# Interface mutations in a minibinder against a putative pre-16S rRNA nuclease

The target is a putative pre-16S rRNA nuclease from a Gammaproteobacteria bacterium, possibly a single domain of it.

Target sequence: MGAMSFDFGMSHIGVATIELTTSSVQPTTTIKAKKGRPSIEQLDLLLNTWKPTQLIVGLPLNMDDSESPMSKASRKFGKFLERRFSLPVHFVDERLTTIESKSRTSNAHSDHAIAACAIGESWLHELCVDKDRGGRDS

Starting sequence of the 93-residue minibinder: SPEMAMLLAYLRGLVPINMSIKRMRRTKDYTKEEIDELYSQADNLIKEMRKDLSKLQSKKNKSEAVKDAINILHKFIMNAKELMARLNKLKNQ

A model of the two together, with the target as the first chain:
């Protein structure tokens, strides 16, 4: 039972895999994008290989919690994933856990995959907090 | 790789602090003791990351994995410092 998290970018999209039974997150790969349009071939191969049951996309919100241009693009990417693969897509606030540099184009593949891991860890943390709230008295 | 494993361990330490700050800002439901605990956790992570950074920076003939880890650790340290600044702001409200 697995999930897959994505760090969306206009030129590169970082990918991490999440094993739900062990709550483990591992960097997987970075796929190419052209002006935010992901490589369909790389996405199809990735999803067919890992067969996740749900997908997670990071939202680079502004520090005042408002939508940024990049967070809006990330939502479009998430809707695309949902339509193409018929899988549930969840959005996670990705601020302050990794790199927030505007010079991401100069970074190696590991930076993008690590950012995807931060998104996956944040999602797992939200699940744990929700369980604690749901497991308490109503 | 040992470099990636180290980075993932630091990431697992940083994420909960960030998520707690986000919750505290949204709900305004926190104590000074909770802030002091998170601040201590972030400070300890910075101390450990600086030790690992120093070890990596002292290596001769650095591999690409080592170079990447150095870059990411600098960014993790900067993020941790930002978390500490935000905790101080919450404590002084």
């Amino acid at each position: 039972m697995g999930a897959m998290s994505f760090d969306f970018g206009m030129s590169h999209i970082g990918v991490a895999t999440i094993e739900l039974t062990t709550s483990s997150v591992q960097p997987t790969t970075t796929i190419k994008a052209k002006k935010g349009r992901p490589s369909i071939e790389q996405l199809d191969l990735l999803l067919n290989t890992w067969k996740p049951t749900q997908l997670i996309v990071g939202l680079p919100l502004n520090m005042d919690d408002s939508e940024s241009p990049m967070s809006k693009a990330s939502r479009k990417f998430g809707k695309f994933l949902e339509r193409r693969f018929s899988l549930p897509v969840h959005f996670v606030d990705e601020r302050l856990t990794t790199i927030e540099s505007k010079s991401r184009t100069s970074n190696a593949h590991s930076d993008h995959a690590i950012a995807a891991c931060a998104i996956g860890e944040s999602w797992l943390h939200e699940l744990c907090v929700d369980k604690d709230r749901g497991g308490r008295d109503s | 790789s040992p470099e990636m494993a180290m980075l993932l361990a630091y990431l697992r330490g940083l994420v909960p602090i960030n998520m707690s700050i986000k919750r505290m800002r949204r709900t305004k439901d926190y104590t000074k003791e909770e802030i002091d605990e998170l601040y201590s956790q972030a400070d300890n992570l910075i101390k450990e990351m600086r030790k690992d950074l120093s070890k990596l920076q002292s290596k001769k003939n650095k591999s690409e994995a080592v170079k990447d880890a150095i870059n990411i650790l600098h960014k993790f340290i900067m993020n941790a410092k930002e978390l500490m600044a935000r905790l101080n702001k919450l404590k002084n409200q």

The site comprises the target's helical surface from S110 to E126, a strand around P27, and a stretch from D93 to K102 that passes through a loop into a helix. The binder faces it with helices 1 and 3. All structures and outcomes here are computed, and none is measured. Each trial is compared with the parent sequence, meaning the best design up to that point.

## Trial 1: L11W

Binder L11, in helix 1, rests against target C117 and A118. With tryptophan in its place, the design is far less likely to bind, by the model, and has no reliable pose. Small target side chains let a helix approach closely, probably leaving no room for an indole ring.

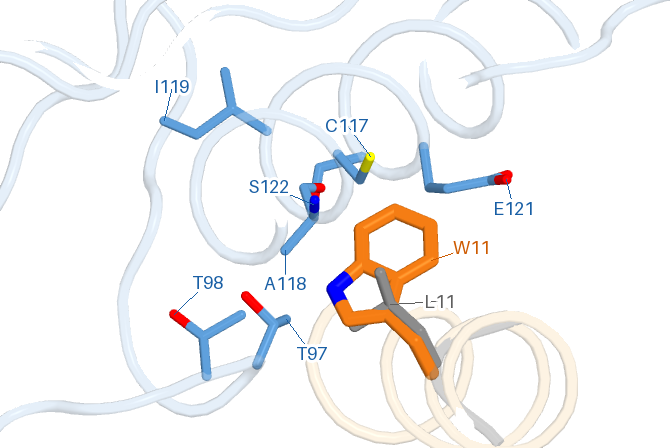
L11W laid onto the parent pose near target C117 and A118, with the old side chain gray, the new one orange and target residues blue. Only one of the repeated predictions is pictured each time, with dashes for its possible hydrogen bonds; the text follows the consensus of the predictions, so the two can differ.

## Trial 2: R12Y

Tyrosine replaces binder R12, a helix 1 residue that lies against target E121 and forms a salt bridge with it. The modelled interaction gets much weaker, and no clear arrangement emerges. Loss of the charge pair is a likely cause, since tyrosine is neutral.

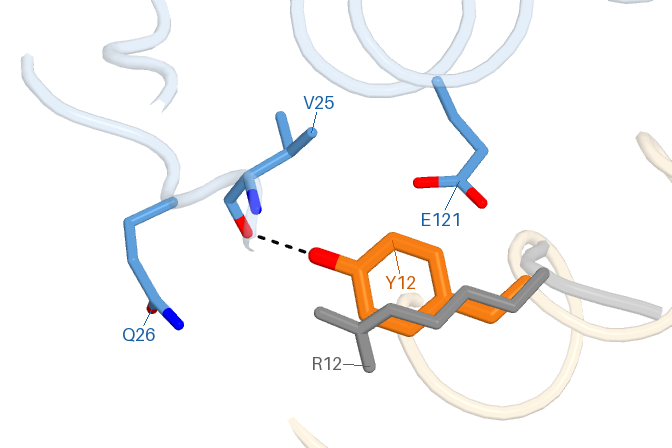
R12Y beside target V25, Q26 and E121.

## Trial 3: L11Q

Binder L11, the partner of target C117 and A118, now becomes glutamine. This variant is far inferior by the score and cannot be placed with confidence. Glutamine is close to leucine in size, which suggests that the cost lies in burying a polar amide against a nonpolar patch.

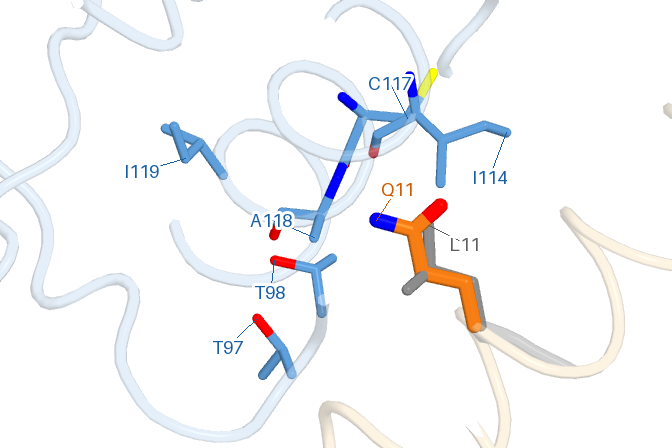
L11Q laid onto the parent pose near target I114, C117 and A118.

## Trial 4: R12Y, V15Y and M19S

Three helix 1 residues change together: R12, paired with target E121; V15, against target E121 and S122; and M19, against target H125 and E126. The result is a much poorer predicted binder with no settled pose. R12Y does comparable harm alone, so the other mutations cannot be judged.

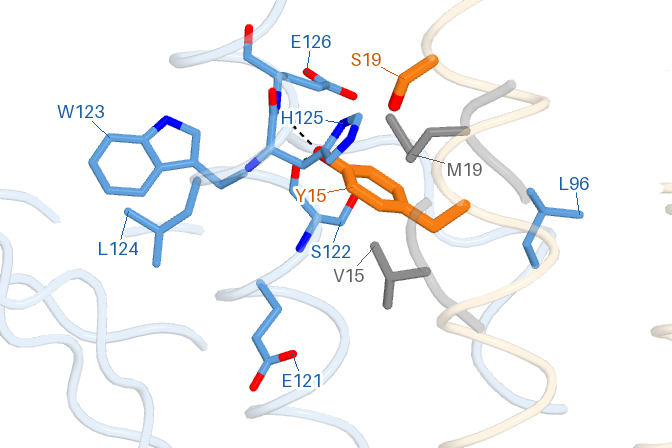
V15Y and M19S near target E121, S122, H125 and E126.

## Trial 5: L8P

Proline takes the place of binder L8, which contacts target P27 and C117 from helix 1. By the model, binding becomes far less likely, and the binder's position is uncertain. Proline lacks the backbone amide hydrogen used in helical hydrogen bonding, so it probably distorts the helix as well as removing leucine's packing.

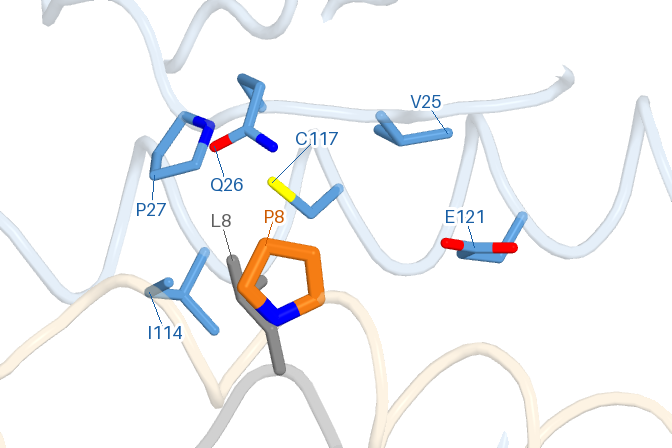
L8P near target P27, I114 and C117.

## Trial 6: V15F, D68F and I72V

This trial alters binder V15, which meets target E121 and S122, and two helix 3 residues. Of these, D68 touches target A108 and hydrogen-bonds to target S110, while I72 leans on target D111. The modelled interaction weakens greatly, leaving no dependable pose. Crowding by phenylalanine is plausible, but no single mutation can be blamed.

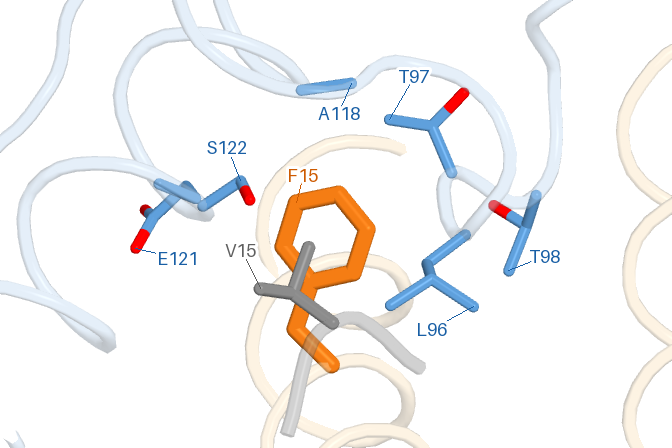
V15F among target L96, A118, E121 and S122.

## Trial 7: L11F

Phenylalanine is substituted for binder L11, opposite target C117 and A118. The design is a far poorer predicted binder, again without a credible pose. Taken with tryptophan and glutamine, this suggests that the position needs both hydrophobic character and modest size. The starting design remains the parent sequence.

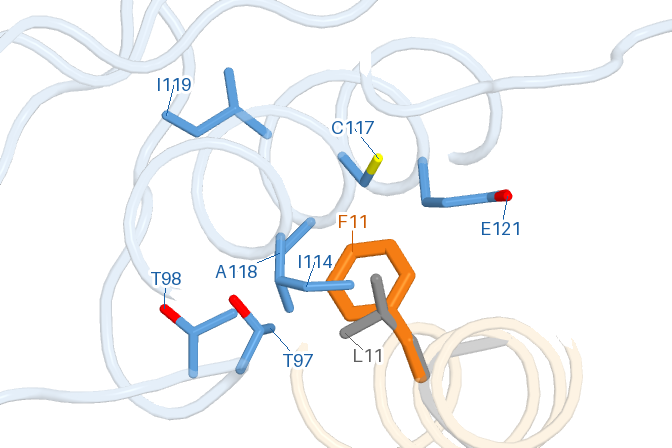
L11F laid onto the parent pose near target C117, A118 and E121.

## Trial 8: I72H

Binder I72, lying against target D111 from helix 3, becomes histidine. The variant is superior by the score and becomes the parent sequence. H72 hydrogen-bonds to target D111 and packs against target S110 and I114. The gain may come from giving the carboxylate a polar partner while the ring supplies packing.

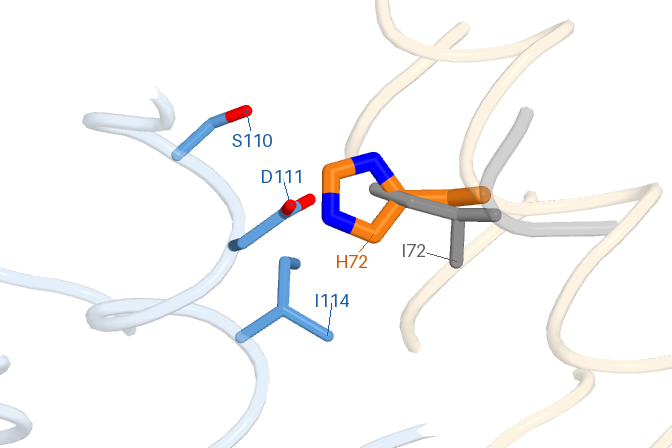
I72H with target S110, D111 and I114.

## Trial 9: N18V, H72Y and N79L

Before mutation, binder N18 in helix 1 touches target L96. In helix 3, H72 engages target S110, D111 and I114, and N79 contacts and hydrogen-bonds to target T97. The triple variant is less likely to bind, by the model, and is set aside.

V18 still meets target L96, and Y72 hydrogen-bonds to target D111 and the nearby backbone. However, L79 only grazes target L96, and binder F76 loses target I114. The missing bond to T97 or the lost packing could be responsible, but the mutations are not separated.

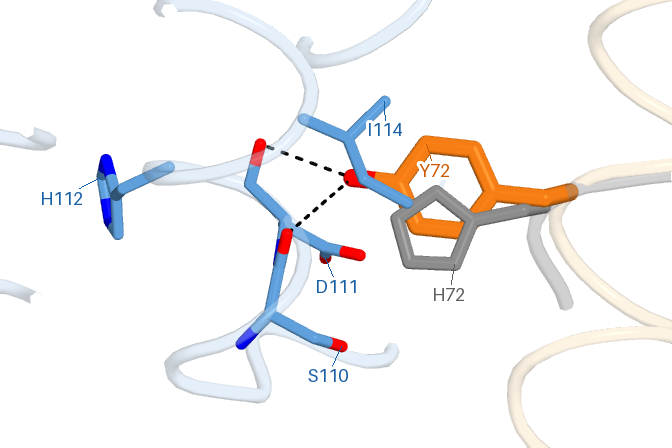
H72Y with target S110, D111 and I114.

## Trial 10: N79E

Glutamate replaces binder N79, the hydrogen-bond partner of target T97. The modelled interaction gets stronger, and the mutation is carried forward with H72.

E79 packs against target L96 and T98 and hydrogen-bonds to the backbone of target T97, T98 and I99. These three residues begin a helix, where free amide groups and a partial positive charge suit a carboxylate, so capping that helix is the likely benefit. Binder R25 also gains a hydrogen bond to the backbone of target M63.

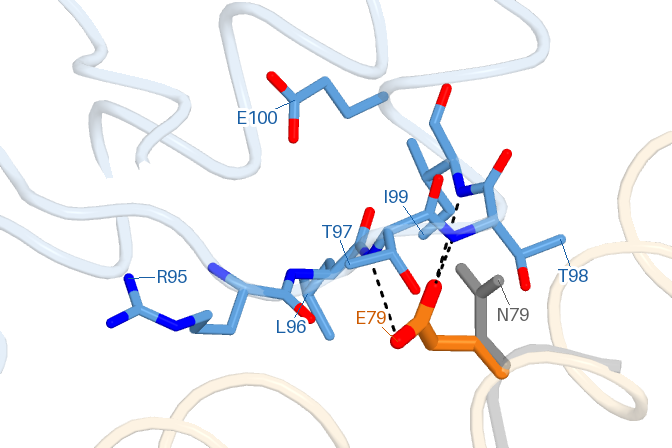
N79E beside target L96, T97, T98 and I99.

## Trial 11: M78N

Binder M78, which rests on target T98 from helix 3, changes to asparagine. Predicted binding is about the same, and the parent sequence is retained. N78 makes only slight contact with T98, and the bonds from binder R25 and E79 to the backbone of target M63 and T97, respectively, disappear. Methionine's packing here seems to contribute little.

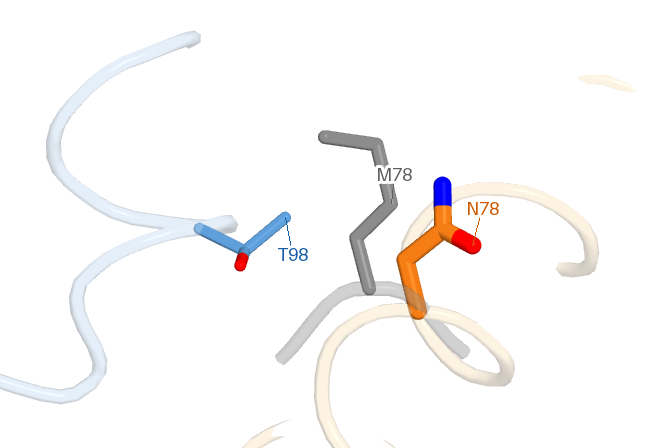
M78N next to target T98.

## Trial 12: R12M

Methionine replaces binder R12, which here hydrogen-bonds to the backbone of target S23 besides packing and forming a salt bridge with target E121. The variant is inferior by the score. M12 scarcely reaches E121. As with tyrosine, an uncharged side chain appears unable to stand in for arginine.

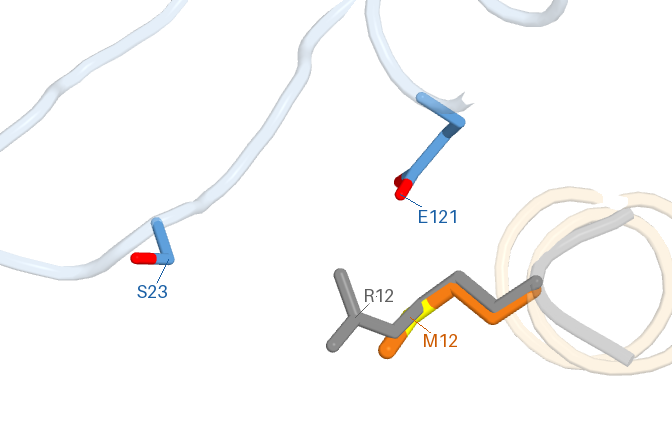
R12M with target S23 and E121.

## Trial 13: N18R

Binder N18, which sits against target R95 and L96, becomes arginine. A much poorer predicted binder results. R18 merely brushes L96, and binder R25 and R86 lose their hydrogen bonds to the backbone of target M63 and R95, respectively. A long, positive side chain near target R95 may push this part of the binder away from the loop.

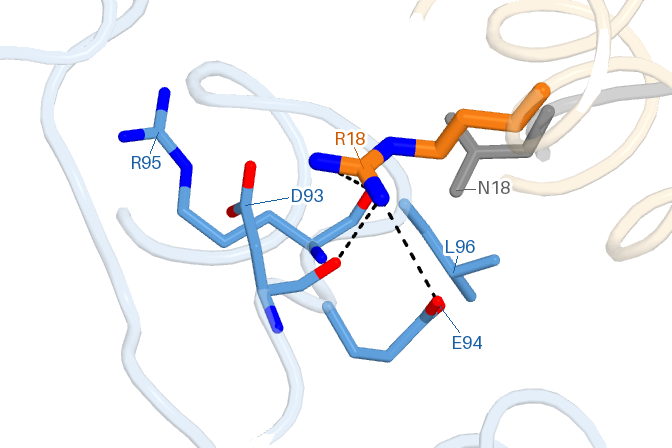
N18R near target D93, R95 and L96.

## Trial 14: R50K, H72I and M78L

Binder R50, in helix 2, has no persistent target contact. H72, which reverts to isoleucine, touches target S110 and I114 and hydrogen-bonds to target D111, while M78 meets target T98. Together the mutations make the design more likely to bind, by the model, and all three enter the parent sequence.

K50 likewise has no lasting contact, I72 packs against target I114, and L78 only skims target T98. These contacts do not explain the gain, and no one mutation can take the credit. Histidine's bond to D111 is evidently dispensable in this combination.

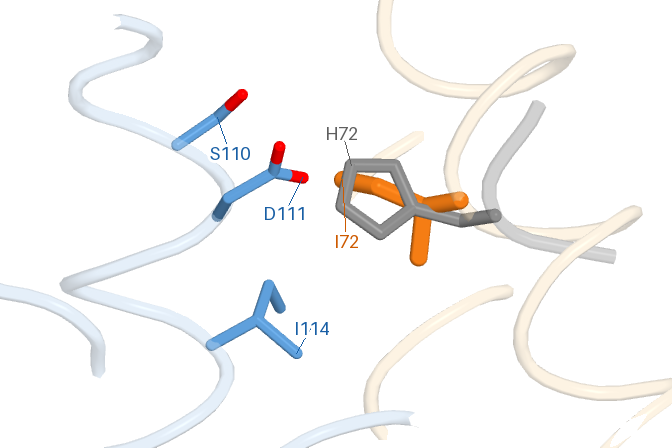
H72I with target S110, D111 and I114.

## Trial 15: R12M

In the new parent sequence, binder R12 still forms its salt bridge with target E121, and methionine again replaces it. This time the modelled interaction gets far weaker. M12 hardly contacts E121, and binder E79 loses its bond to the backbone of target I99. A new salt bridge from binder R25 to target D65 apparently cannot make up for these losses.

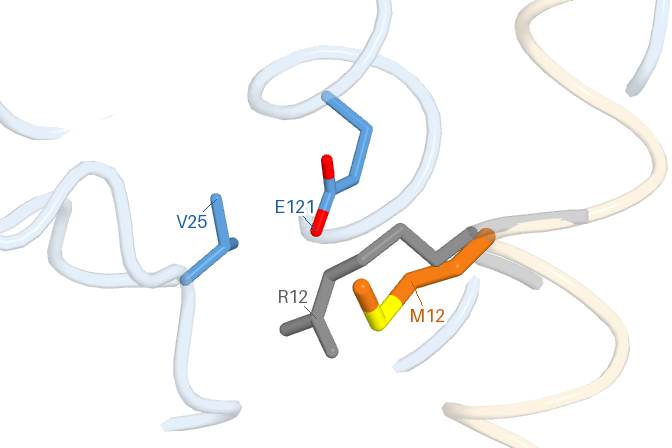
R12M with target V25 and E121.

## Trial 16: R12M, P16V and D68E

The mutated binder residues are R12, paired with target E121; P16, against target H125 from helix 1; and D68, now in marginal contact with target S110. By the score the variant is far inferior, and it has no trustworthy pose. R12M alone causes a large loss in this parent sequence, so the effects of P16V and D68E remain unknown.

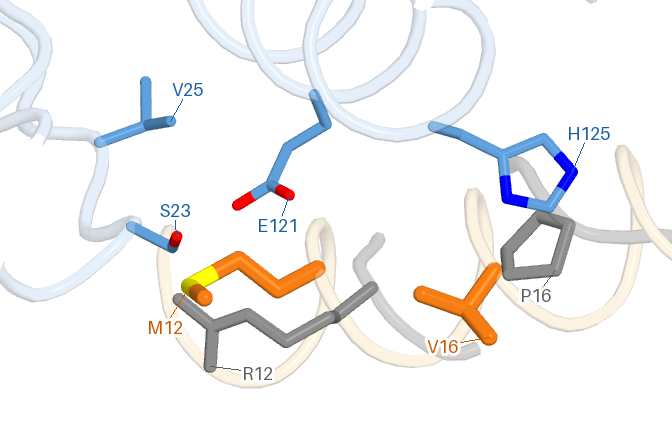
R12M and P16V near target E121 and H125.

## The best design and what the target favors

The best design is that of trial 14. It differs from the starting sequence by R50K, M78L and N79E and is a far better predicted binder, with a confidently modelled interface.

Final sequence: SPEMAMLLAYLRGLVPINMSIKRMRRTKDYTKEEIDELYSQADNLIKEMKKDLSKLQSKKNKSEAVKDAINILHKFILEAKELMARLNKLKNQ

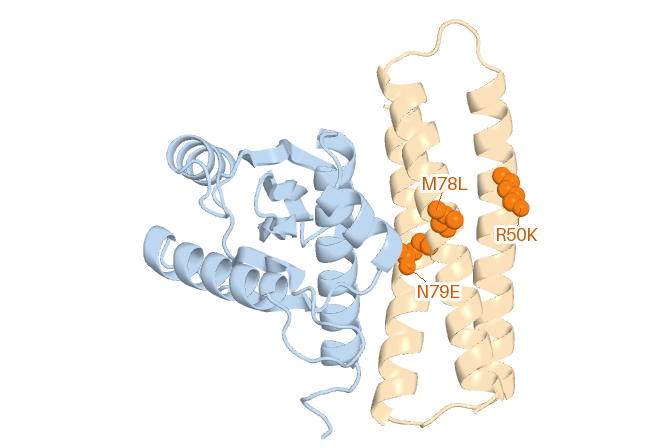
The final complex, with the target pale blue, the binder pale orange and the side chains that differ from the start as orange spheres.

Along helix 1, the predictions favor a nonpolar face: M4 and L8 around target P27, L11 against target C117 and A118, and V15, P16 and M19 along the target helix from E121 to E126. Single mutations support leucine at position 11 and a helix-compatible residue such as leucine at position 8. Salt bridges flank this face, from R12 to target E121 and from K22 to target D93, although only the first is tested.

In helix 3, the predictions favor glutamate at position 79, capping the target helix that begins at T97. Binder I72 and F76 cover target I114, K75 pairs with target D111, and R86 hydrogen-bonds to target T97 and the backbone of target R95. Position 72 accepts histidine or isoleucine, depending on context, and position 78 appears tolerant.

The binder changes to avoid, by the model, are aromatic rings or a polar amide at position 11, proline at position 8, loss of the positive charge at position 12, and arginine at position 18.